User: What chemical problem does this site on a Streptomyces anti-sigma-factor antagonist pose for an antibody Fv?

Target: MISAVPSPDDAEPPAAVPVVAEFERSGCWVVQAQGALDSDTVDPLYLAMWQAAACHDVVVLDAGAVTFGDSSFLGLLIQVHQQTRLRIAAPGTALRRLFSMAGVDAVLECHPTLEEALAAPR

Starting design: VH: QVQLVQSGAEVKKPGASVKVSCKASGYTFTDYTIHWVRQAPGQGLEWMGQINIKHDLISYHQNFKDRVTMTRDTSISTAYMELSRLRSDDTAVYYCARAGSNPKTGFFLDIWGQGTTVTVSS VL: DIVMSQSPSSLSASVGDRVTITCKSSQSLLLSHNKKYALAWYQQKPGKSPKLLIYWASTRESGVPDRFSGSGSGTDFTLTISSLQPEDFATYYCQQNYLLFTFGQGTKLEIK

Folding the sequences together gives this model.
């Protein structure tokens, strides 16, 4: 999947596509996300991650381009975490703060980079 | 008939371990999760954790993570909960219950076992 | 943990009464995908296992009488029994599954 949102230099830019790509690598299914993820934007990611969980034993969320997440995004991650092996790759400062404030930083398996998430033992 | 049948009552001394079984019948065991919930005499329900049967994934409540082990044997459709280093305040009824493993069915505890009374006394 | 607070802790009522039990969560339980709330109500009679009554805050489980209804949104939820029957005297629990699982402390409904 590619971004459908061009560079916004006008007043009404198109919405960013929350799911950039999905692919298999190193025995994991990678879902690559981007942008601000909240109740208005999270639905495509929700569908992608649950489809991945139904088909794959290990799902990696590449969060390197995610700029914001709210309780809707967190709820999705926790529910998927309970039902499949979920790894969070490259969460930025905003997401790490969200996880810490919610008390789930010890629950979610986070890795600083996608490469490290892919290399982690099963 | 969809049902969960638990092993019988146990009397244990402090410091011992107890392993409670929960045998599922009437449904596809691997399509659901099994949750463990306990209830001390005269008290409310306390969630202990869950196991996703298909993926063998466990989420423990923080209060129990150091003492509880949840396992399953899919060949006999049976889940197990083992609580170690028992204390007198572990005296309770221990329930298993199932929940769906996907968002269409939701994650609600629709079928409960009959409960297993564990008494810890010196 | 998401804290689930029920009110009242206990109440006495007569057959035929309308009863309302409330449940408050420490954060919103809204699931953005389906716009439903990760909230359930359970009934437990003495000596028995809990029984699911209401899920997604307002959907009755199969076999649950019409007199039971659930409502609410965000953080505030209500279980209503419109006309109490003798078999309804029990303890009622709310439960969230938004972030792991947490039960409310329970509401004991006793005959007056």
């Amino acid at each position: 999947m590619i971004s459908a949102v061009p560079s916004p230099d006008d007043a009404e830019p198109p919405a960013a596509v929350p799911v950039v790509a999905e692919f298999e690598r190193s025995g994991c299914w990678v879902v690559q996300a981007q942008g601000a993820l909240d109740s208005d934007t999270v639905d495509p990611l929700y569908l992608a991650m649950w489809q991945a969980a139904a088909c794959h034993d290990v799902v990696v969320l590449d969060a390197g381009a995610v700029t914001f997440g709210d309780s809707s995004f967190l709820g999705l991650l926790i529910q998927v975490h309970q039902q499949t092996r979920l790894r969070i790759a490259a969460p930025g400062t905003a997401l790490r703060r969200l996880f810490s404030m919610a008390g789930v930083d010890a629950v979610l398996e986070c890795h600083p980079t996608l490469e490290e998430a892919l290399a982690a033992p099963r | 008939q969809v049902q969960l049948v638990q092993s019988g009552a146990e009397v244990k001394k402090p410091g011992a371990s107890v392993k409670v079984s929960c045998k599922a019948s009437g449904y596809t065991f691997t399509d659901y999760t099994i949750h463990w919930v306990r209830q001390a005499p005269g008290q409310g329900l306390e969630w202990m954790g869950q196991i996703n049967i298909k993926h063998d994934l466990i989420s423990y409540h923080q209060n129990f993570k150091d003492r509880v082990t949840m396992t399953r044997d899919t060949s006999i459709s049976t889940a197990y909960m083992e609580l170690s280093r028992l204390r007198s305040d572990d005296t309770a009824v221990y329930y298993c219950a199932r929940a769906g493993s996907n968002p269409k069915t939701g994650f609600f505890l629709d079928i409960w076992g009959q409960g297993t009374t564990v008494t810890v006394s010196s | 943990d998401i804290v689930m607070s029920q009110s009242p802790s206990s109440l006495s009522a007569s057959v035929g009464d309308r009863v309302t039990i409330t449940c408050k969560s420490s954060q919103s339980l809204l699931l953005s995908h389906n716009k439903k709330y990760a909230l359930a109500w359970y009934q437990q009679k003495p000596g028995k296992s809990p029984k699911l009554l209401i899920y997604w805050a307002s959907t009755r489980e199969s076999g649950v009488p019409d007199r039971f209804s659930g409502s609410g949104s965000g953080t505030d939820f209500t279980l209503t029994i419109s006309s109490l029957q003798p078999e309804d005297f029990a303890t009622y629990y709310c439960q969230q599954n938004y972030l792991l699982f947490t039960f409310g402390q329970g509401t004991k409904l006793e005959i007056k």

Reply: The mostly helical surface mixes groups that favor burial, such as Y46, W50 and I78, with acids and amides, such as D43, D57, Q82 and Q83. A binder has to cover the former while leaving the latter with water or polar partners. Every structure and binding effect here is computed, not measured.

Numbering is sequential along each chain. Binder residues are marked heavy or light, and unmarked ones belong to the target. Each step is compared with the template, the best design so far.

User: What does light L31D do in CDR-L1?

Reply: Computed binding goes up sharply, and this becomes the template. Leucine only grazes target Q79, and aspartate only grazes Y46 and Q79. Hydrogen bonds appear elsewhere: light H33 to D43, light N34 to Y46 and heavy S101 to Q83. The benefit may therefore be indirect, through how the loop sits.

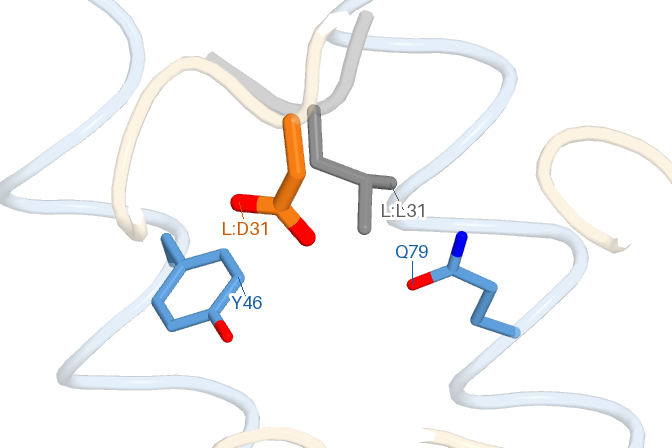
Light L31D near Y46 and Q79, with the old side chain gray, the new one orange and target residues blue. These views use one predicted model apiece and draw its polar contacts as dashes; only those that persist from model to model count as bonds in the text.

User: And light H33Y, in the same loop?

Reply: Predicted affinity decreases greatly, so histidine stays. Tyrosine still rests against Y46 and L47 but gives up histidine's hydrogen bond and packing with D43. A new salt bridge from light K35 to D43 apparently cannot compensate.

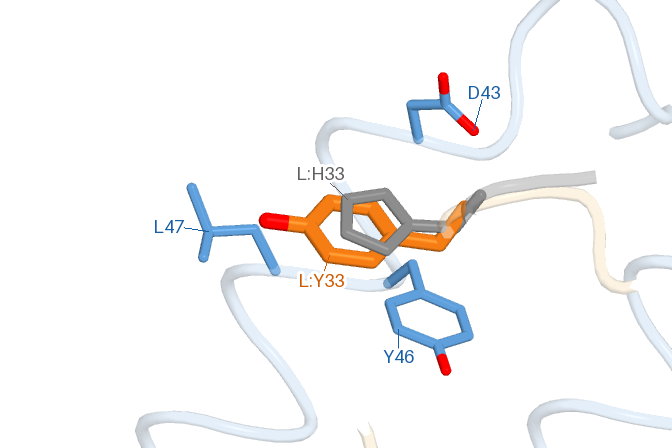
Light H33Y with target D43, Y46 and L47.

User: How does heavy H55E fare in CDR-H2?

Reply: It is strongly disfavored by the calculation and is dropped. Histidine lies against T84, whereas glutamate brings a negative charge close to D57. Repulsion between the acids is the likely cost.

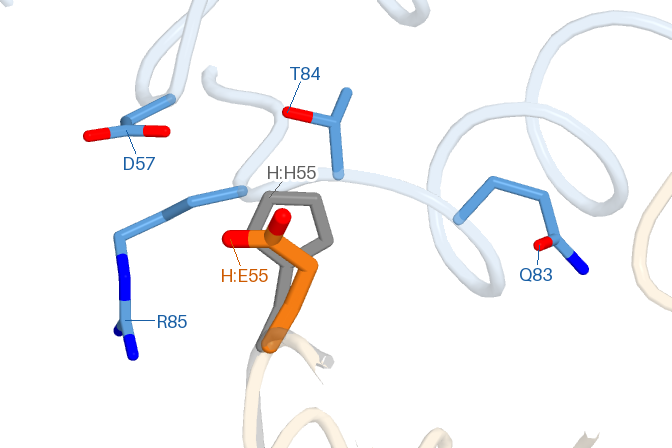
Heavy H55E with target D57, Q83, T84 and R85.

User: What about light S32R in CDR-L1?

Reply: This change is expected to hurt badly, so serine remains. Arginine keeps serine's contact with S39, hydrogen-bonds to that residue's backbone and forms a salt bridge with D43. However, heavy N52 loses packing and a hydrogen bond with Q83, suggesting that accommodating the long side chain disturbs the wider fit.

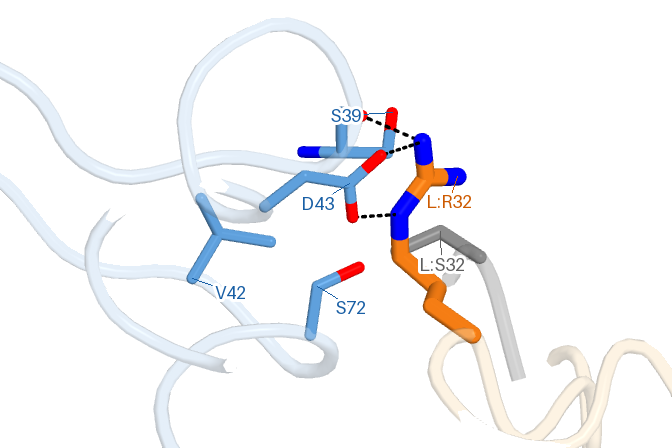
Light S32R with target S39, V42, D43 and S72.

User: What happens with light H33L?

Reply: Computed binding goes down steeply, and the template stands. Leucine cannot make histidine's hydrogen bond to D43, but the variant has no reliably predicted placement, so its contacts cannot explain the result.

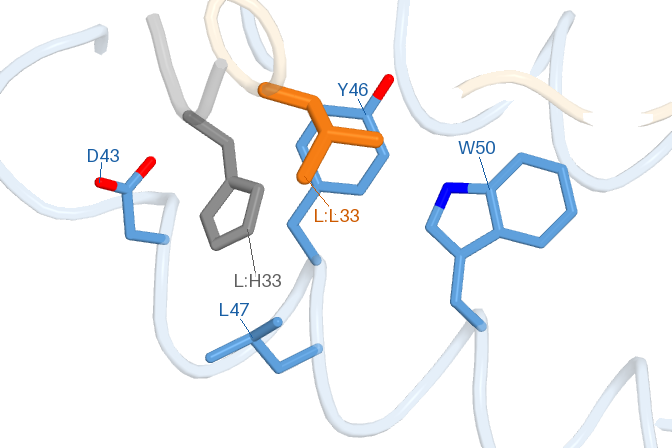
Light H33L with target D43, Y46, L47 and W50.

User: And heavy T33H, in CDR-H1?

Reply: It is predicted to be very harmful and is not kept. Threonine just brushes Q83, while histidine presses against Q82 and hydrogen-bonds to its backbone. Heavy Q50 loses its own bond to that backbone, and heavy N52 trades contacts with Q83 for a bond there. The ring may be displacing useful neighbors.

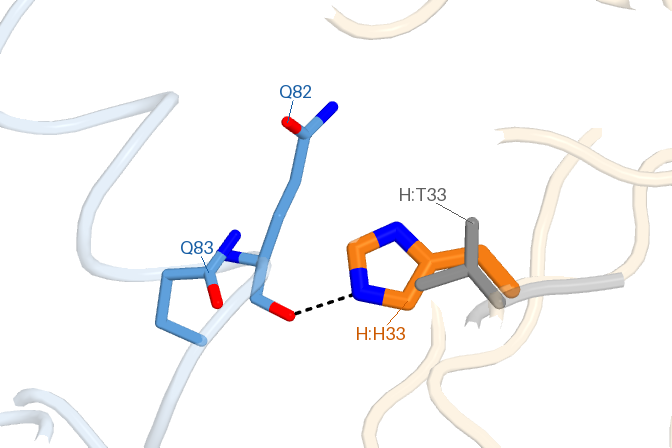
Heavy T33H with target Q82 and Q83.

User: What comes of light N34V in CDR-L1?

Reply: Predicted affinity decreases, so asparagine stays. Its amide hydrogen-bonds to Y46, which the nonpolar valine hardly reaches. That loss plausibly outweighs new heavy-chain contacts with W50, A54 and D57.

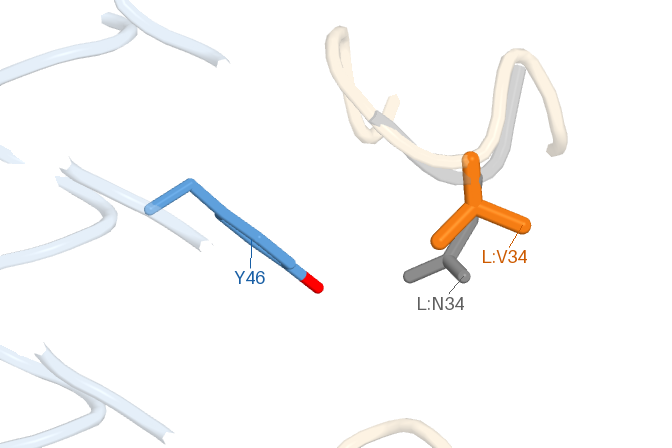
Light N34V with target Y46.

User: How about light L100F in CDR-L3?

Reply: The calculation favors it, and it joins light D31 in the template. Leucine contacts I78, while phenylalanine extends across I78, Q82 and V107. The broader ring probably covers this partly hydrophobic patch more fully.

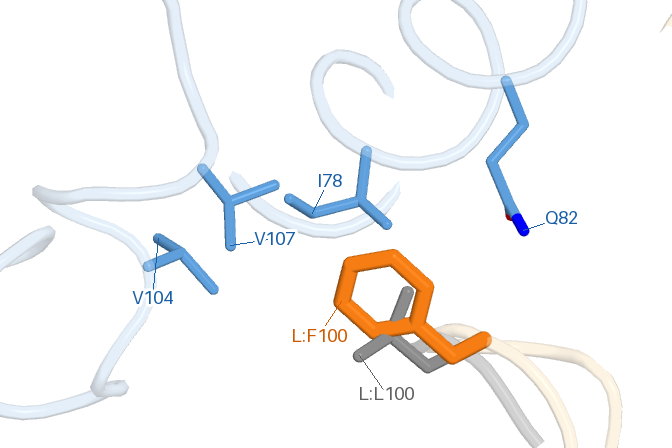
Light L100F with target I78, Q82, V104 and V107.

User: What does heavy P103I do in CDR-H3?

Reply: Computed binding goes down markedly, and proline is retained. Both side chains lie against W50, and isoleucine also reaches Y46. Yet light H33 loses its packing with D43, and hydrogen bonds from heavy Q50 to the Q82 backbone and from the light Y98 backbone to Q79 disappear. Proline's rigidity may matter more than extra reach.

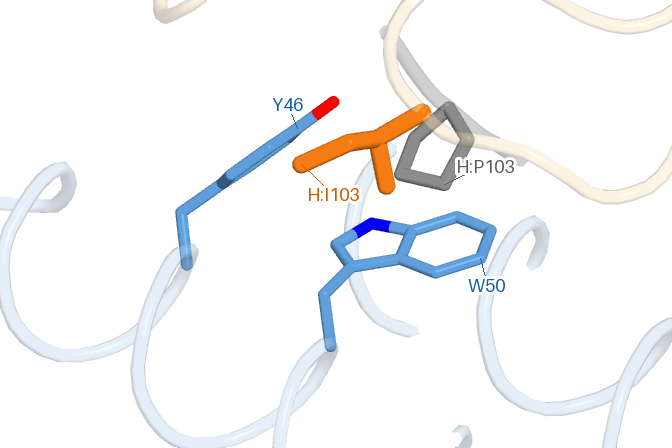
Heavy P103I with target Y46 and W50.

User: What if the next step is the reversal, light D31L?

Reply: It is expected to hurt greatly, so aspartate stays. Leucine again only skims Q79, losing the faint contact with Y46. The hydrogen bonds from light H33 to D43 and heavy S101 to Q83 vanish, mirroring the first step and supporting an indirect role for aspartate.

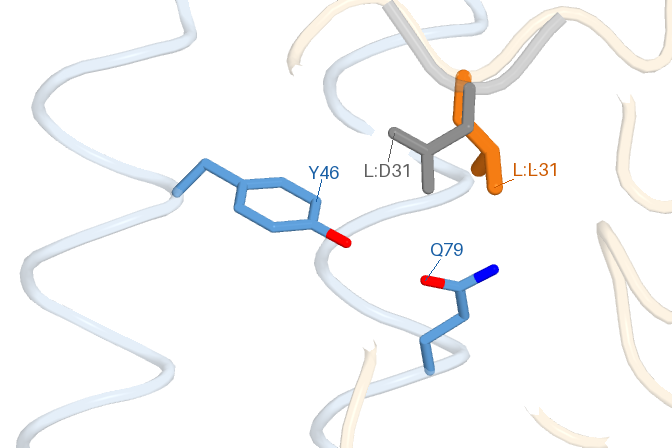
Light D31L with target Y46 and Q79.

User: And heavy F107M in CDR-H3?

Reply: Predicted affinity decreases substantially, leaving the template unchanged. Phenylalanine sits against W50, Q79 and Q83. Methionine keeps Q79 and reaches Q82 but leaves W50 and Q83. A flexible chain seems a poor substitute for an aromatic ring beside the tryptophan.

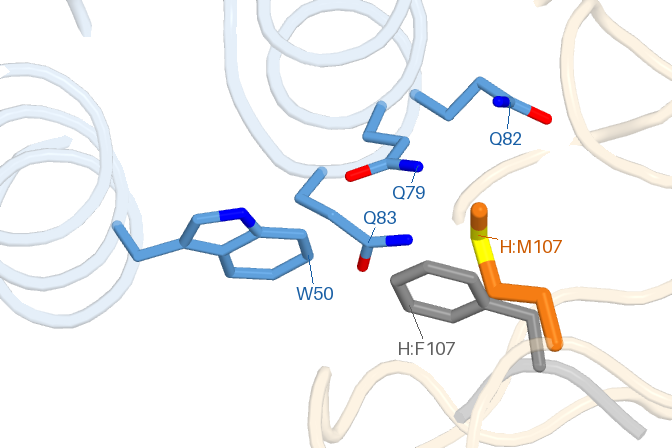
Heavy F107M with target W50, Q79, Q82 and Q83.

User: How does light H33Y fare with light F100 present?

Reply: Again it is strongly disfavored by the calculation and set aside. This time tyrosine preserves the packing with D43, Y46 and L47, but the hydrogen bond to D43 is still missing. Covering the same residues appears insufficient.

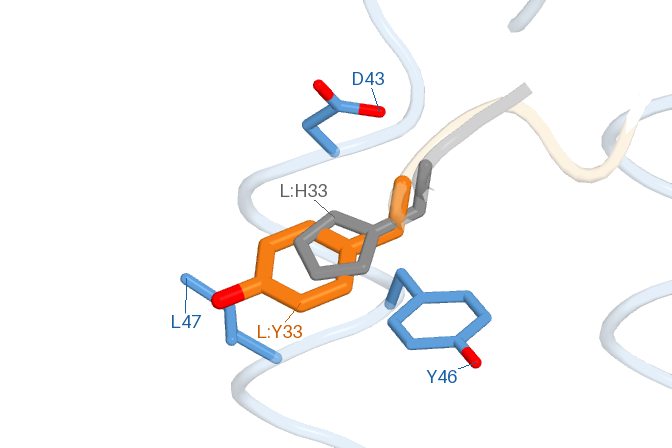
Light H33Y beside target D43, Y46 and L47.

User: What about heavy H55A?

Reply: It is predicted to be harmless, with binding about level, and the template keeps histidine. Here histidine hydrogen-bonds through its own backbone to R85, while alanine only brushes Q83. The histidine ring seems to contribute little.

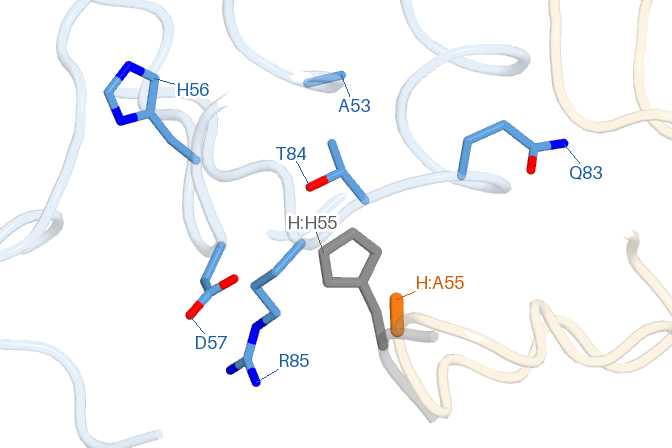
Heavy H55A with target A53, H56, D57, Q83, T84 and R85.

User: And light S32L?

Reply: Computed binding goes down a long way, so serine stays. Both residues contact S39, and heavy S101 loses its bond to Q83, but that also happens with the neutral heavy H55A. The contacts leave this drop unexplained, though leucine and arginine together suggest a size limit.

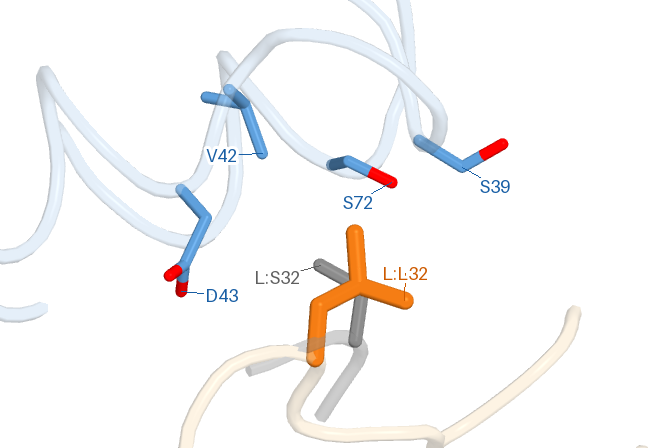
Light S32L with target S39, V42, D43 and S72.

User: What does light F101Y do in CDR-L3?

Reply: Predicted affinity is essentially unchanged, and the change is not carried forward. Either ring makes only glancing contact with Q82, so the added hydroxyl appears to gain nothing.

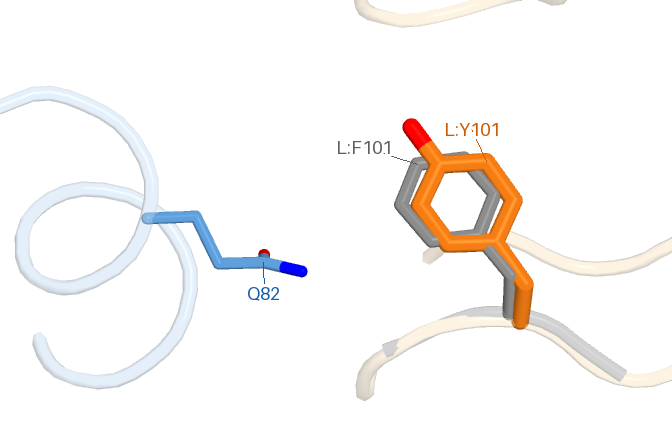
Light F101Y with target Q82.

User: How does heavy H55R fare?

Reply: It is expected to help and enters the template. In place of histidine's backbone bond to R85, arginine lies against D57 in a salt bridge and hydrogen-bonds to T84 and the backbones of A53, H56 and Q83. Charge complementarity would fit all the predictions here: glutamate hurts, alanine is neutral and arginine helps.

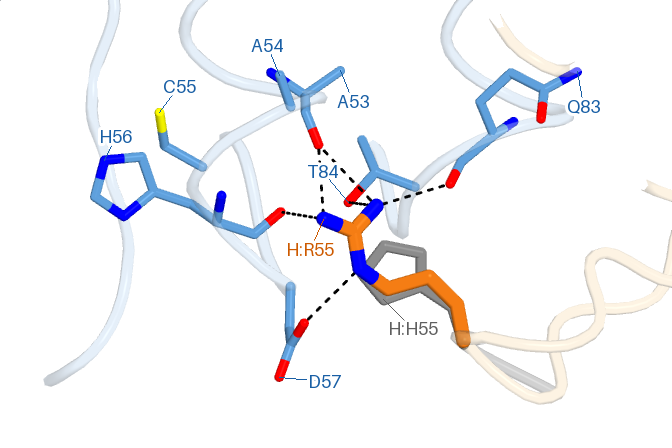
Heavy H55R with target A53, H56, D57, Q83 and T84.

User: Which design ranks best overall?

Reply: The one combining light L31D, light L100F and heavy H55R. Its computed binding is far above that of the start, and its interface is predicted with confidence.

Final design: VH: QVQLVQSGAEVKKPGASVKVSCKASGYTFTDYTIHWVRQAPGQGLEWMGQINIKRDLISYHQNFKDRVTMTRDTSISTAYMELSRLRSDDTAVYYCARAGSNPKTGFFLDIWGQGTTVTVSS VL: DIVMSQSPSSLSASVGDRVTITCKSSQSLLDSHNKKYALAWYQQKPGKSPKLLIYWASTRESGVPDRFSGSGSGTDFTLTISSLQPEDFATYYCQQNYLFFTFGQGTKLEIK

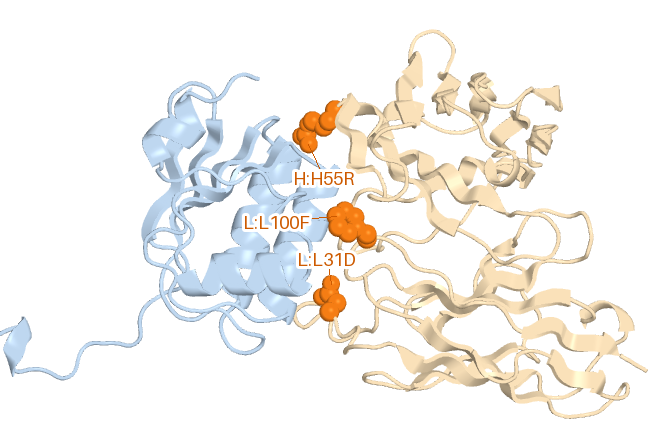
The final complex, with the target pale blue, the binder pale orange and side chains that differ from the start as orange spheres.

User: What does this target want from a binder?

Reply: The predictions favor aromatic packing flanked by well-matched polar groups. Heavy F107 and the rigid heavy P103 cover W50, while light F100 spans I78, H81, Q82 and V107. Heavy 55 does best as arginine facing D57. CDR-L1 does best with histidine at light 33 bonding to D43, asparagine at light 34 bonding to Y46, a small serine at light 32 and aspartate at light 31, probably in a supporting role. Heavy Q50 and N52 bond to Q82 and Q83, and light Y98 and L99 line the helix from S71 to I78, though these positions are not varied.

The predictions disfavor an acid beside D57, leucine at light 31, bulk at light 32 or heavy 33, loss of the CDR-L1 hydrogen bonds, and replacement of the rings at heavy 103 and 107. They also caution against judging a change by its local gains, since even a new salt bridge can come with a poorer overall fit.